# Substitutions in a minibinder against a Nocardioides protein

The target was an IrrE N-terminal-like domain-containing protein from Nocardioides.

Target sequence: MVSRWNPWRAVARRPDVTVVFDDPGEGNVGILDLRTRTITLCPTLLQDERRSTLTHELVHLERGSPCAPGDWEEREVARIAAGRIIPLPALVEAVKWSDHLEEQALELWVDEDTVRVRLRHLTDRERAELSQARAARDGLETSDGPTLAP

Starting binder, 91 residues: LSRRARLLLRIIRIELREVREEKELTADELEDILQRLLHRINFNVAAEEEGDNFIIRLIAPNGKKERIEVPRSSSYEVIVRRVEEALRELN

Modelled complex:
Amino acid sequence: MVSRWNPWRAVARRPDVTVVFDDPGEGNVGILDLRTRTITLCPTLLQDERRSTLTHELVHLERGSPCAPGDWEEREVARIAAGRIIPLPALVEAVKWSDHLEEQALELWVDEDTVRVRLRHLTDRERAELSQARAARDGLETSDGPTLAP
Amino acid sequence: LSRRARLLLRIIRIELREVREEKELTADELEDILQRLLHRINFNVAAEEEGDNFIIRLIAPNGKKERIEVPRSSSYEVIVRRVEEALRELN
């Protein structure tokens, strides 16, 4: 099992940051109050959504940017958050497991959008490593009969 | 503690015992077991190794935090007891 980055570790280590479960209002799944350094998460979020949303708000907090600034800032926050919660070794293992986004998200314990964003912003080195991992997986499937999943 | 929390602690005990009977428990396995179960009562967990100890951090739904430090060699019973004590303090 490849170690996952855990946003709750970041929260636990920051006495200045508070995360509470409550209705964020207006159909939101999470909000950040920069003044109080409080992140409010919707209590009905599934684990993968909770981890993804928390990481997104933590990036806003680090950047000092309010929720829903402009398209540019939201894209940058999403890019940084996805890279943080999905380290390359974990992404490699998820891709070795499946090419289907839903299955990758399940393995990574994040929502599908986070995986999509991560894959959109691969460096050339990262892209090469993923290509190599896929080739190795495909070699196993073609060289033996059916392969049992782990 | 609520009935749900007591049930979750019982399940945690069973899962930790099963890992311990097979191998040494890692901080990642401890975190996965605790987080997967305690999220059901909106508690969240981080665990890591520091020297010869596990450091377990619990975050309550109201934002309160508790830190547990136990030797990595601790029995699953000790780990469960320390988690239970922390849940009572965060309640």
């Amino acid at each position: 099992m490849v170690s996952r980055w855990n946003p709750w570790r970041a929260v636990a280590r920051r006495p200045d940051v508070t995360v509470v479960f409550d209705d964020p209002g207006e159909g939101n799944v999470g909000i950040l109050d920069l003044r109080t350094r409080t992140i409010t998460l919707c209590p009905t979020l599934l684990q993968d959504e909770r981890r993804s949303t928390l990481t997104h708000e933590l990036v806003h907090l680090e950047r000092g940017s309010p929720c829903a600034p402009g398209d540019w800032e939201e894209r940058e926050v999403a890019r940084i958050a996805a890279g943080r919660i999905i380290p390359l070794p974990a992404l490699v293992e998820a891709v070795k497991w499946s090419d289907h986004l839903e299955e990758q998200a399940l393995e990574l314990w994040v929502d599908e959008d986070t995986v999509r964003v991560r894959l959109r912003h691969l460096t050339d080195r990262e892209r090469a490593e993923l290509s190599q991992a896929r080739a190795a997986r495909d070699g196993l499937e073609t060289s033996d009969g059916p392969t049992l999943a782990p | 503690l609520s009935r749900r929390a007591r049930l979750l602690l019982r399940i945690i005990r069973i899962e930790l015992r099963e890992v311990r009977e097979e191998k040494e428990l890692t901080a990642d396995e401890l975190e996965d077991i605790l987080q997967r179960l305690l999220h059901r009562i909106n508690f969240n967990v981080a665990a890591e190794e520091e020297g010869d100890n596990f450091i377990i951090r619990l975050i309550a739904p109201n934002g309160k935090k508790e830190r547990i430090e136990v030797p990595r060699s601790s029995s699953y019973e000790v780990i469960v007891r320390r988690v239970e004590e922390a849940l009572r303090e965060l309640n």

Nothing was measured in a lab; every structure and outcome here is a computed prediction.

## Trial 1: N44D

Asn44, on the binder's first strand, lay against target Trp8 and hydrogen-bonded to both Trp8 and Arg50. N44D was predicted to strengthen binding greatly and became the current lead. Asp44 kept the Trp8 contacts and formed a salt bridge with Arg50, while binder Glu29, Arg36 and Asn42 gained contacts with target Met1, Trp109 and Leu46, respectively. Aspartate probably suited the site because it added a complementary charge without adding bulk.

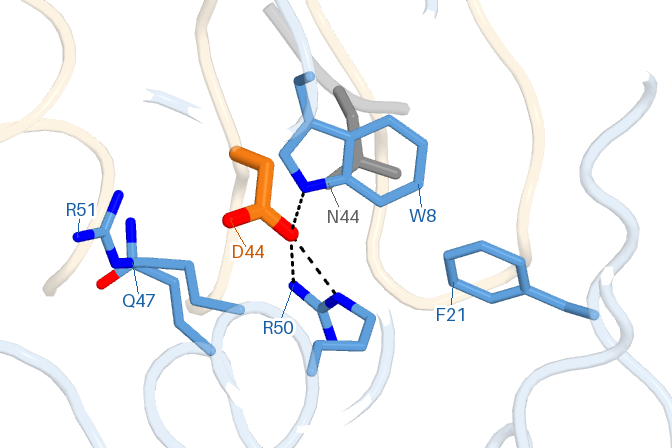
N44D near target Trp8 and Arg50, with the old side chain gray, the new one orange and target residues blue. These views use one predicted model apiece and draw its polar contacts as dashes; the text follows the consensus of the predictions, so the two can differ.

## Trial 2: Q35Y and A46V

Binder Gln35, in the second helix, touched target Trp109, and Ala46, on the first strand, touched target Trp8 and Arg9. The calculation disfavored the pair. Tyr35 kept Trp109, reached target Arg51 and hydrogen-bonded to target Gln47, while Val46 had the same partners as alanine. The added contacts did not explain the loss, and neither substitution could be blamed alone.

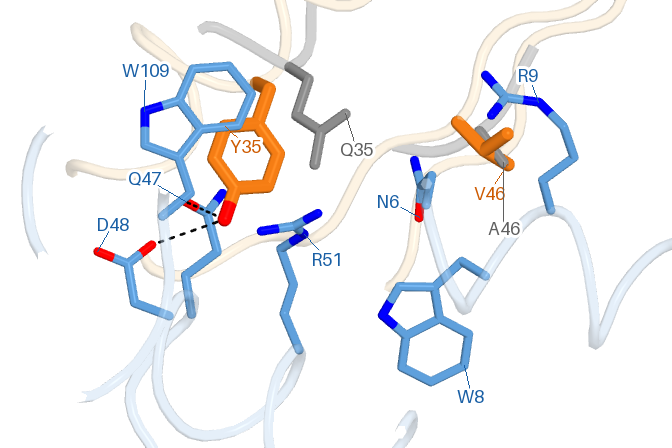
Q35Y and A46V with target Trp8, Arg9, Gln47, Arg51 and Trp109.

## Trial 3: A46E

A46E changed only the binder alanine resting on target Trp8 and Arg9. It was predicted to impair binding. Glu46 retained both neighbors, touched target Asn6 and formed a salt bridge with Arg9, but binder Lys65 lost its hydrogen bond to the backbone of target Val19. A larger side chain may have disturbed the strands' fit enough to outweigh the new charge pair.

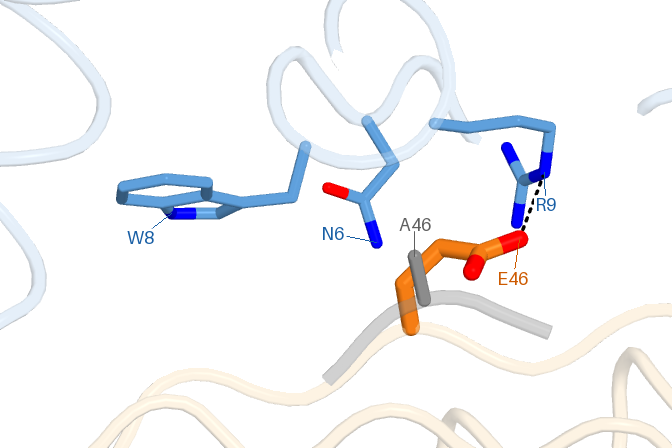
A46E beside target Asn6, Trp8 and Arg9.

## Trial 4: D32A and D44Y

Binder Asp32, in the second helix, contacted target Met1, while Asp44 engaged target Trp8 and Arg50. Together the substitutions were predicted to weaken binding. Ala32 had no stable partner. Tyr44 lay against Trp8 and target Gln47 and hydrogen-bonded to Gln47 and Arg50, but could not form the salt bridge. The binder shifted, shedding the three peripheral contacts gained in trial 1, perhaps to accommodate the ring.

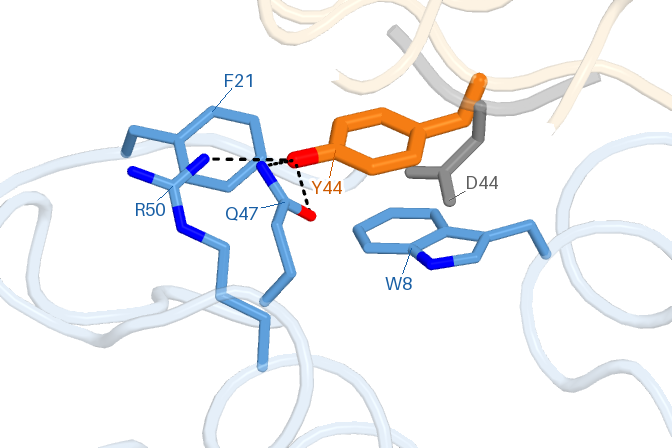
D44Y near target Trp8, Gln47 and Arg50, with the old binder laid onto the new pose.

## Trial 5: Q35E and D44L

These substitutions replaced binder Gln35, next to target Trp109, and Asp44, the partner of target Trp8 and Arg50. Binding was predicted to weaken sharply. No reliable arrangement of the complex emerged, so new contacts could not be assigned. Leucine's inability to make either of aspartate's polar interactions was a plausible cause, though Glu35 may have contributed.

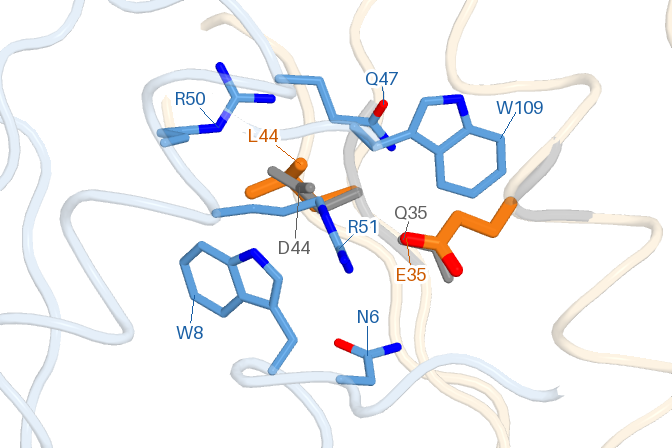
D44L and Q35E laid onto the earlier design's pose, near target Trp8, Arg50 and Trp109.

## Trial 6: E29D and D44N

E29D shortened a second-helix residue touching target Met1, and D44N neutralized the binder's partner for target Arg50. This combination was disfavored by the calculation. Asp29 lost Met1, and Asn44 kept its Trp8 contacts but offered Arg50 only a hydrogen bond. The pose moved, and binder Asn42 let go of target Leu46 and Gln47. The missing charge probably mattered, although it was not isolated here.

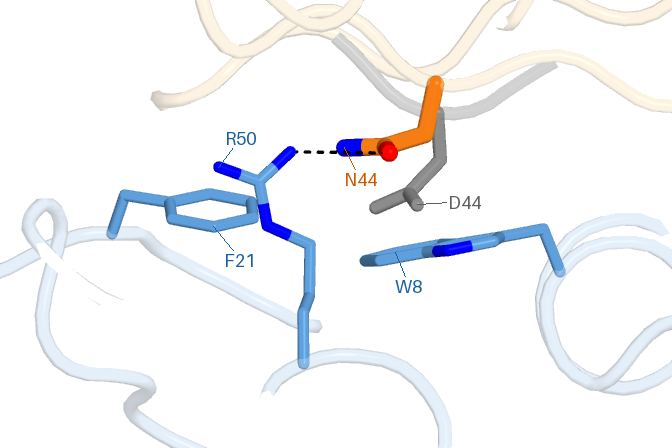
D44N with target Trp8, Phe21 and Arg50, the old binder laid onto the new pose.

## Trial 7: V78E

Val78, in the binder's third helix, had no consistent contact with the target. V78E left predicted binding essentially unchanged and was not kept. Glu78 found no partner either, so its charge was probably too distant to matter.

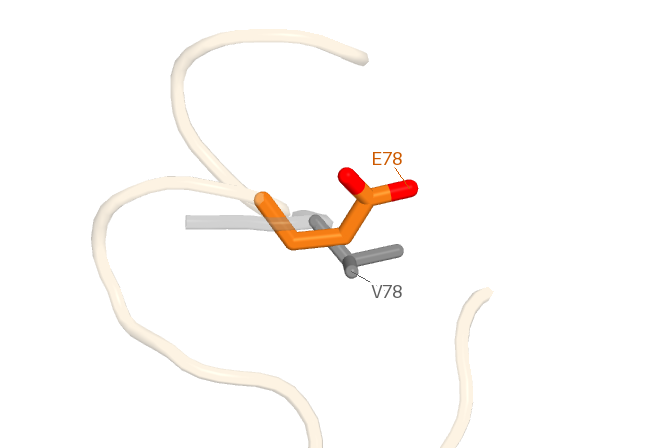
V78E, with no target residue close enough to be drawn.

## Trial 8: A47V and E48Q

On the binder's first strand, Ala47 grazed target Arg9 and Glu48 formed a salt bridge with target Arg13. The pair made no appreciable difference to predicted binding and was set aside. Val47 still only brushed Arg9, and Gln48 gave up the bridge for slight contact with target Ala12. Binder Asp28 meanwhile paired with Arg9, so the Arg13 bridge was either dispensable or compensated.

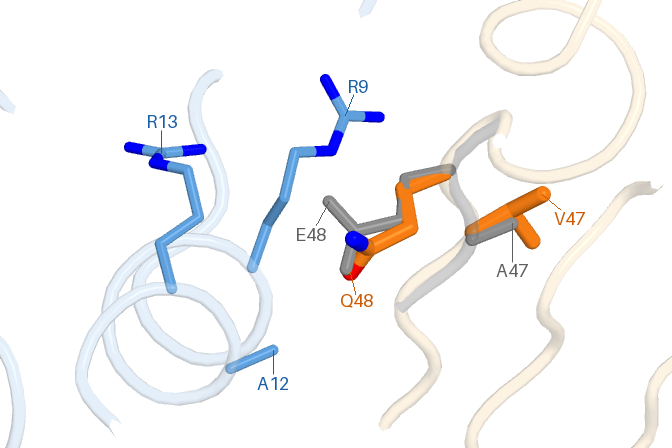
E48Q and A47V near target Arg9, Ala12 and Arg13.

## Trial 9: E31S

Glu31, in the binder's second helix, touched and hydrogen-bonded to target Asn6 and formed a salt bridge with target Arg9. The prediction for E31S was weaker binding. Ser31 merely touched Arg9, and new bonds to that arginine from binder Asp28 and the Ala47 backbone did not make up the loss. Serving both target residues apparently took glutamate's reach and charge.

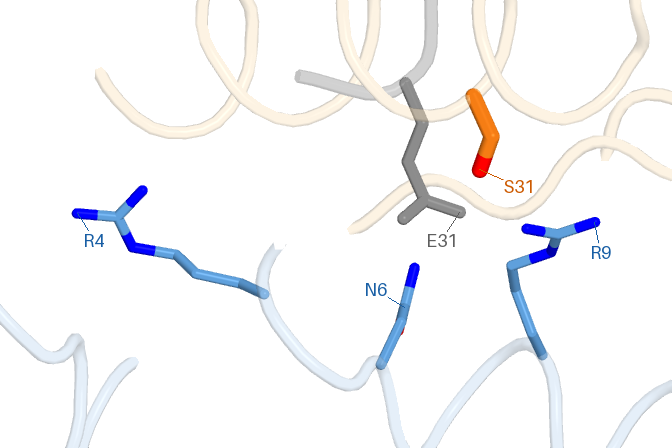
E31S with target Arg4, Asn6 and Arg9.

## Trial 10: A46V and P61K

Binder Ala46 sat against target Trp8 and Arg9, while Pro61, in a loop, skimmed target Phe21, Pro43 and Arg50. The two substitutions were predicted to impair binding. Val46 gained no partners. The Lys61 backbone hydrogen-bonded to Arg50, but binder Asn42 lost target Leu46 and Gln47. Removing proline may have altered the loop, or valine, shared with trial 2, may have fitted poorly.

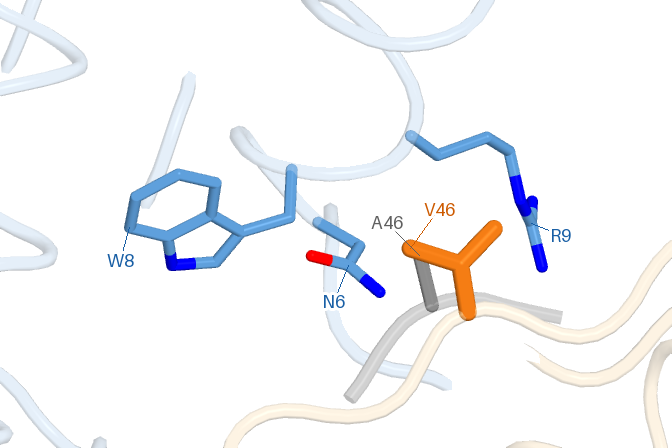
A46V beside target Asn6, Trp8 and Arg9.

## Trial 11: F43M and D44N

Binder Phe43, in the loop before the first strand, hydrogen-bonded through its backbone to target Gln47, and Asp44 paired with target Arg50. The calculation strongly disfavored changing both. Met43 made no lasting contact, Asn44 lacked the salt bridge, and binder Asn42 again lost target Leu46 and Gln47. Both the charge and the loop's shape may have been involved.

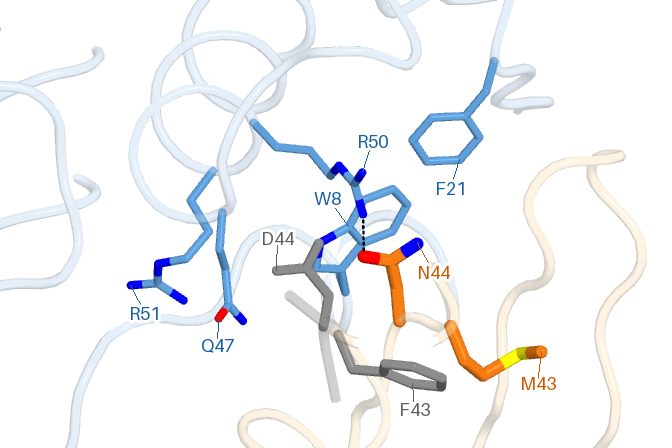
D44N and F43M near target Trp8, Gln47 and Arg50.

## Trial 12: F43Y

F43Y added a hydroxyl to the binder loop residue whose backbone bonded to target Gln47. Predicted binding stayed about level, and the current lead kept phenylalanine. Tyr43 preserved the backbone bond, probably because a similar ring supported the same loop shape.

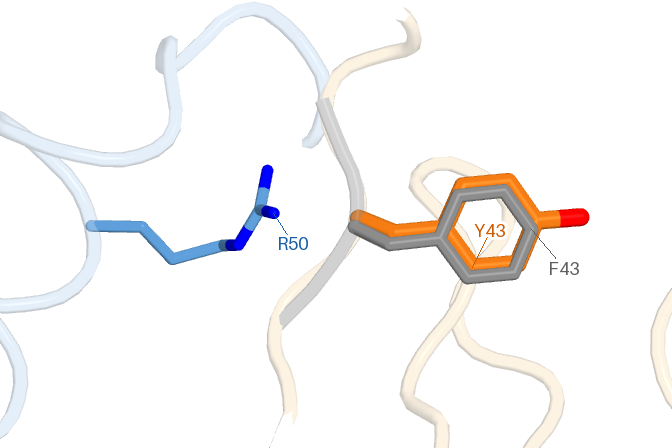
F43Y near target Arg50.

## Trial 13: D32Y and R36K

One turn apart on the binder's second helix, Asp32 touched target Met1 and Arg36 touched target Trp109. The pair was predicted to improve binding, and both substitutions entered the current lead. Tyr32 contacted Met1 and Trp109, while Lys36 stayed on Trp109. An aromatic ring plausibly covered these largely nonpolar side chains better than aspartate, but the two contributions were not separated.

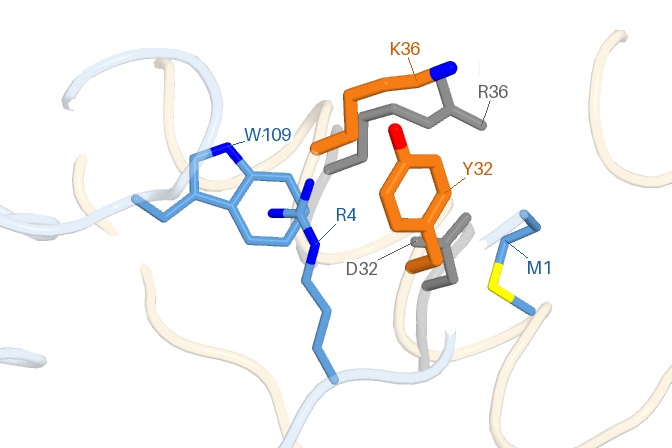
D32Y and R36K with target Met1, Arg4 and Trp109.

## Trial 14: L37Q and H39K

Further along that helix, binder Leu37 had no regular target partner and His39 rested on target Gln47. The calculation favored the combination, which became the current lead. Gln37 remained out of contact, whereas Lys39 kept Gln47, reached target Trp109 and formed a salt bridge with target Asp48. Binder Asp44 also gained a hydrogen bond to Gln47, and binder Asp28 and Tyr32 picked up target Arg9 and Arg4, respectively. Lysine's length and charge were the likelier cause, though an indirect effect of Gln37 remained possible.

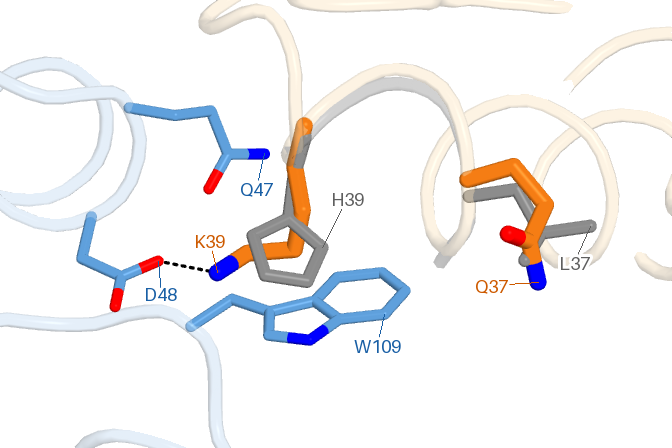
H39K and L37Q near target Gln47, Asp48 and Trp109.

## Trial 15: F43Q

In the current lead, binder Phe43 made only glancing contact with target Gln47 and Arg50. F43Q was predicted to weaken binding. The Gln43 backbone bonded to Gln47, but binder Asp44 lost its own bond to that residue, and binder Lys65 lost the target's Val19 backbone. Since tyrosine had been tolerated, an aromatic ring here may have helped position neighboring binder residues.

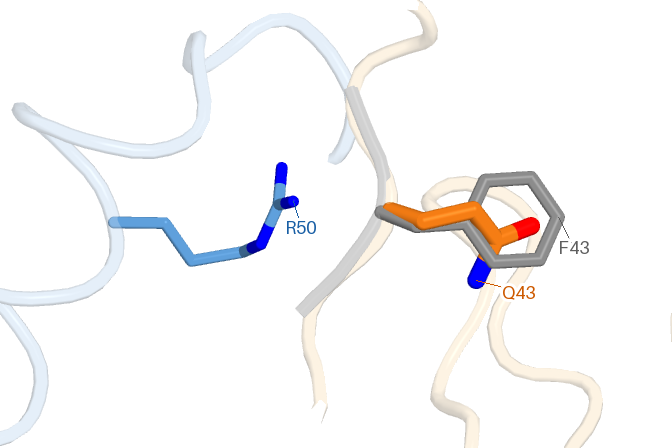
F43Q near target Arg50.

## Trial 16: D44N

Binder Asp44 now hydrogen-bonded to target Trp8 and Gln47 and formed its salt bridge with Arg50. D44N alone was predicted to impair binding severely. Asn44 retained only Trp8, and binder Lys39 also lost its bridge to target Asp48. Because the two side chains are nearly the same size, the result pointed to negative charge as the key property.

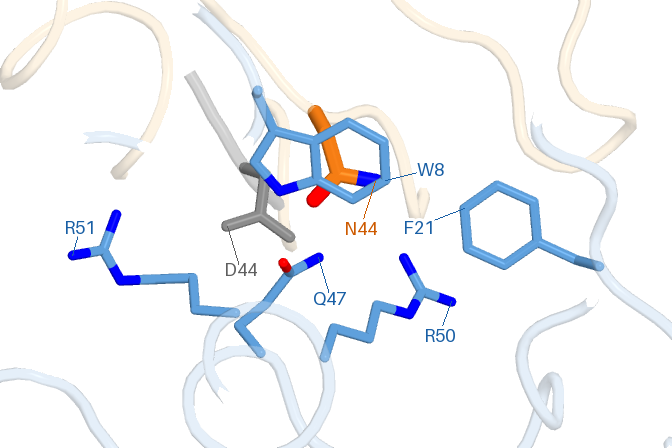
D44N with target Trp8, Gln47 and Arg50.

## The final design and what the target wants

The best design was the lead from trial 14, carrying D32Y, R36K, L37Q, H39K and N44D. It had a confidently modelled interface and was predicted to bind far more strongly than the start.

Final sequence: LSRRARLLLRIIRIELREVREEKELTADELEYILQKQLKRINFDVAAEEEGDNFIIRLIAPNGKKERIEVPRSSSYEVIVRRVEEALRELN

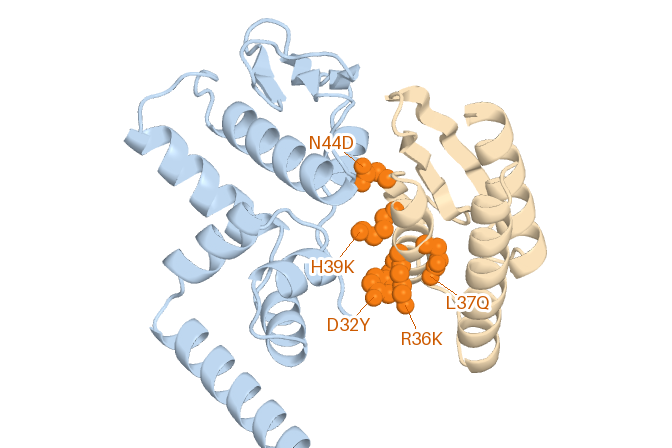
The whole final complex, target pale blue and binder pale orange, with side chains that differ from the start as orange spheres.

The predictions favored, above all, a short acidic side chain at binder position 44, lying against target Trp8 and pairing with Arg50. They also favored glutamate at binder position 31 for target Asn6 and Arg9. On the same helix, binder Tyr32 and Lys36 covered the target's Met1 and Trp109 patch, and binder Lys39 reached target Asp48, although these gains came only from paired substitutions. The binder did best with small alanine at 46 and tolerated either phenylalanine or tyrosine at 43, while the changes tried at 47, 48 and 78 mattered little.

The calculations argued against neutralizing binder position 44, shortening 31 to serine, enlarging 46 or removing the ring at 43. Added contacts, even a salt bridge, did not reliably improve predicted binding. The favored designs gained them while preserving the interactions around target Trp8 and Arg50.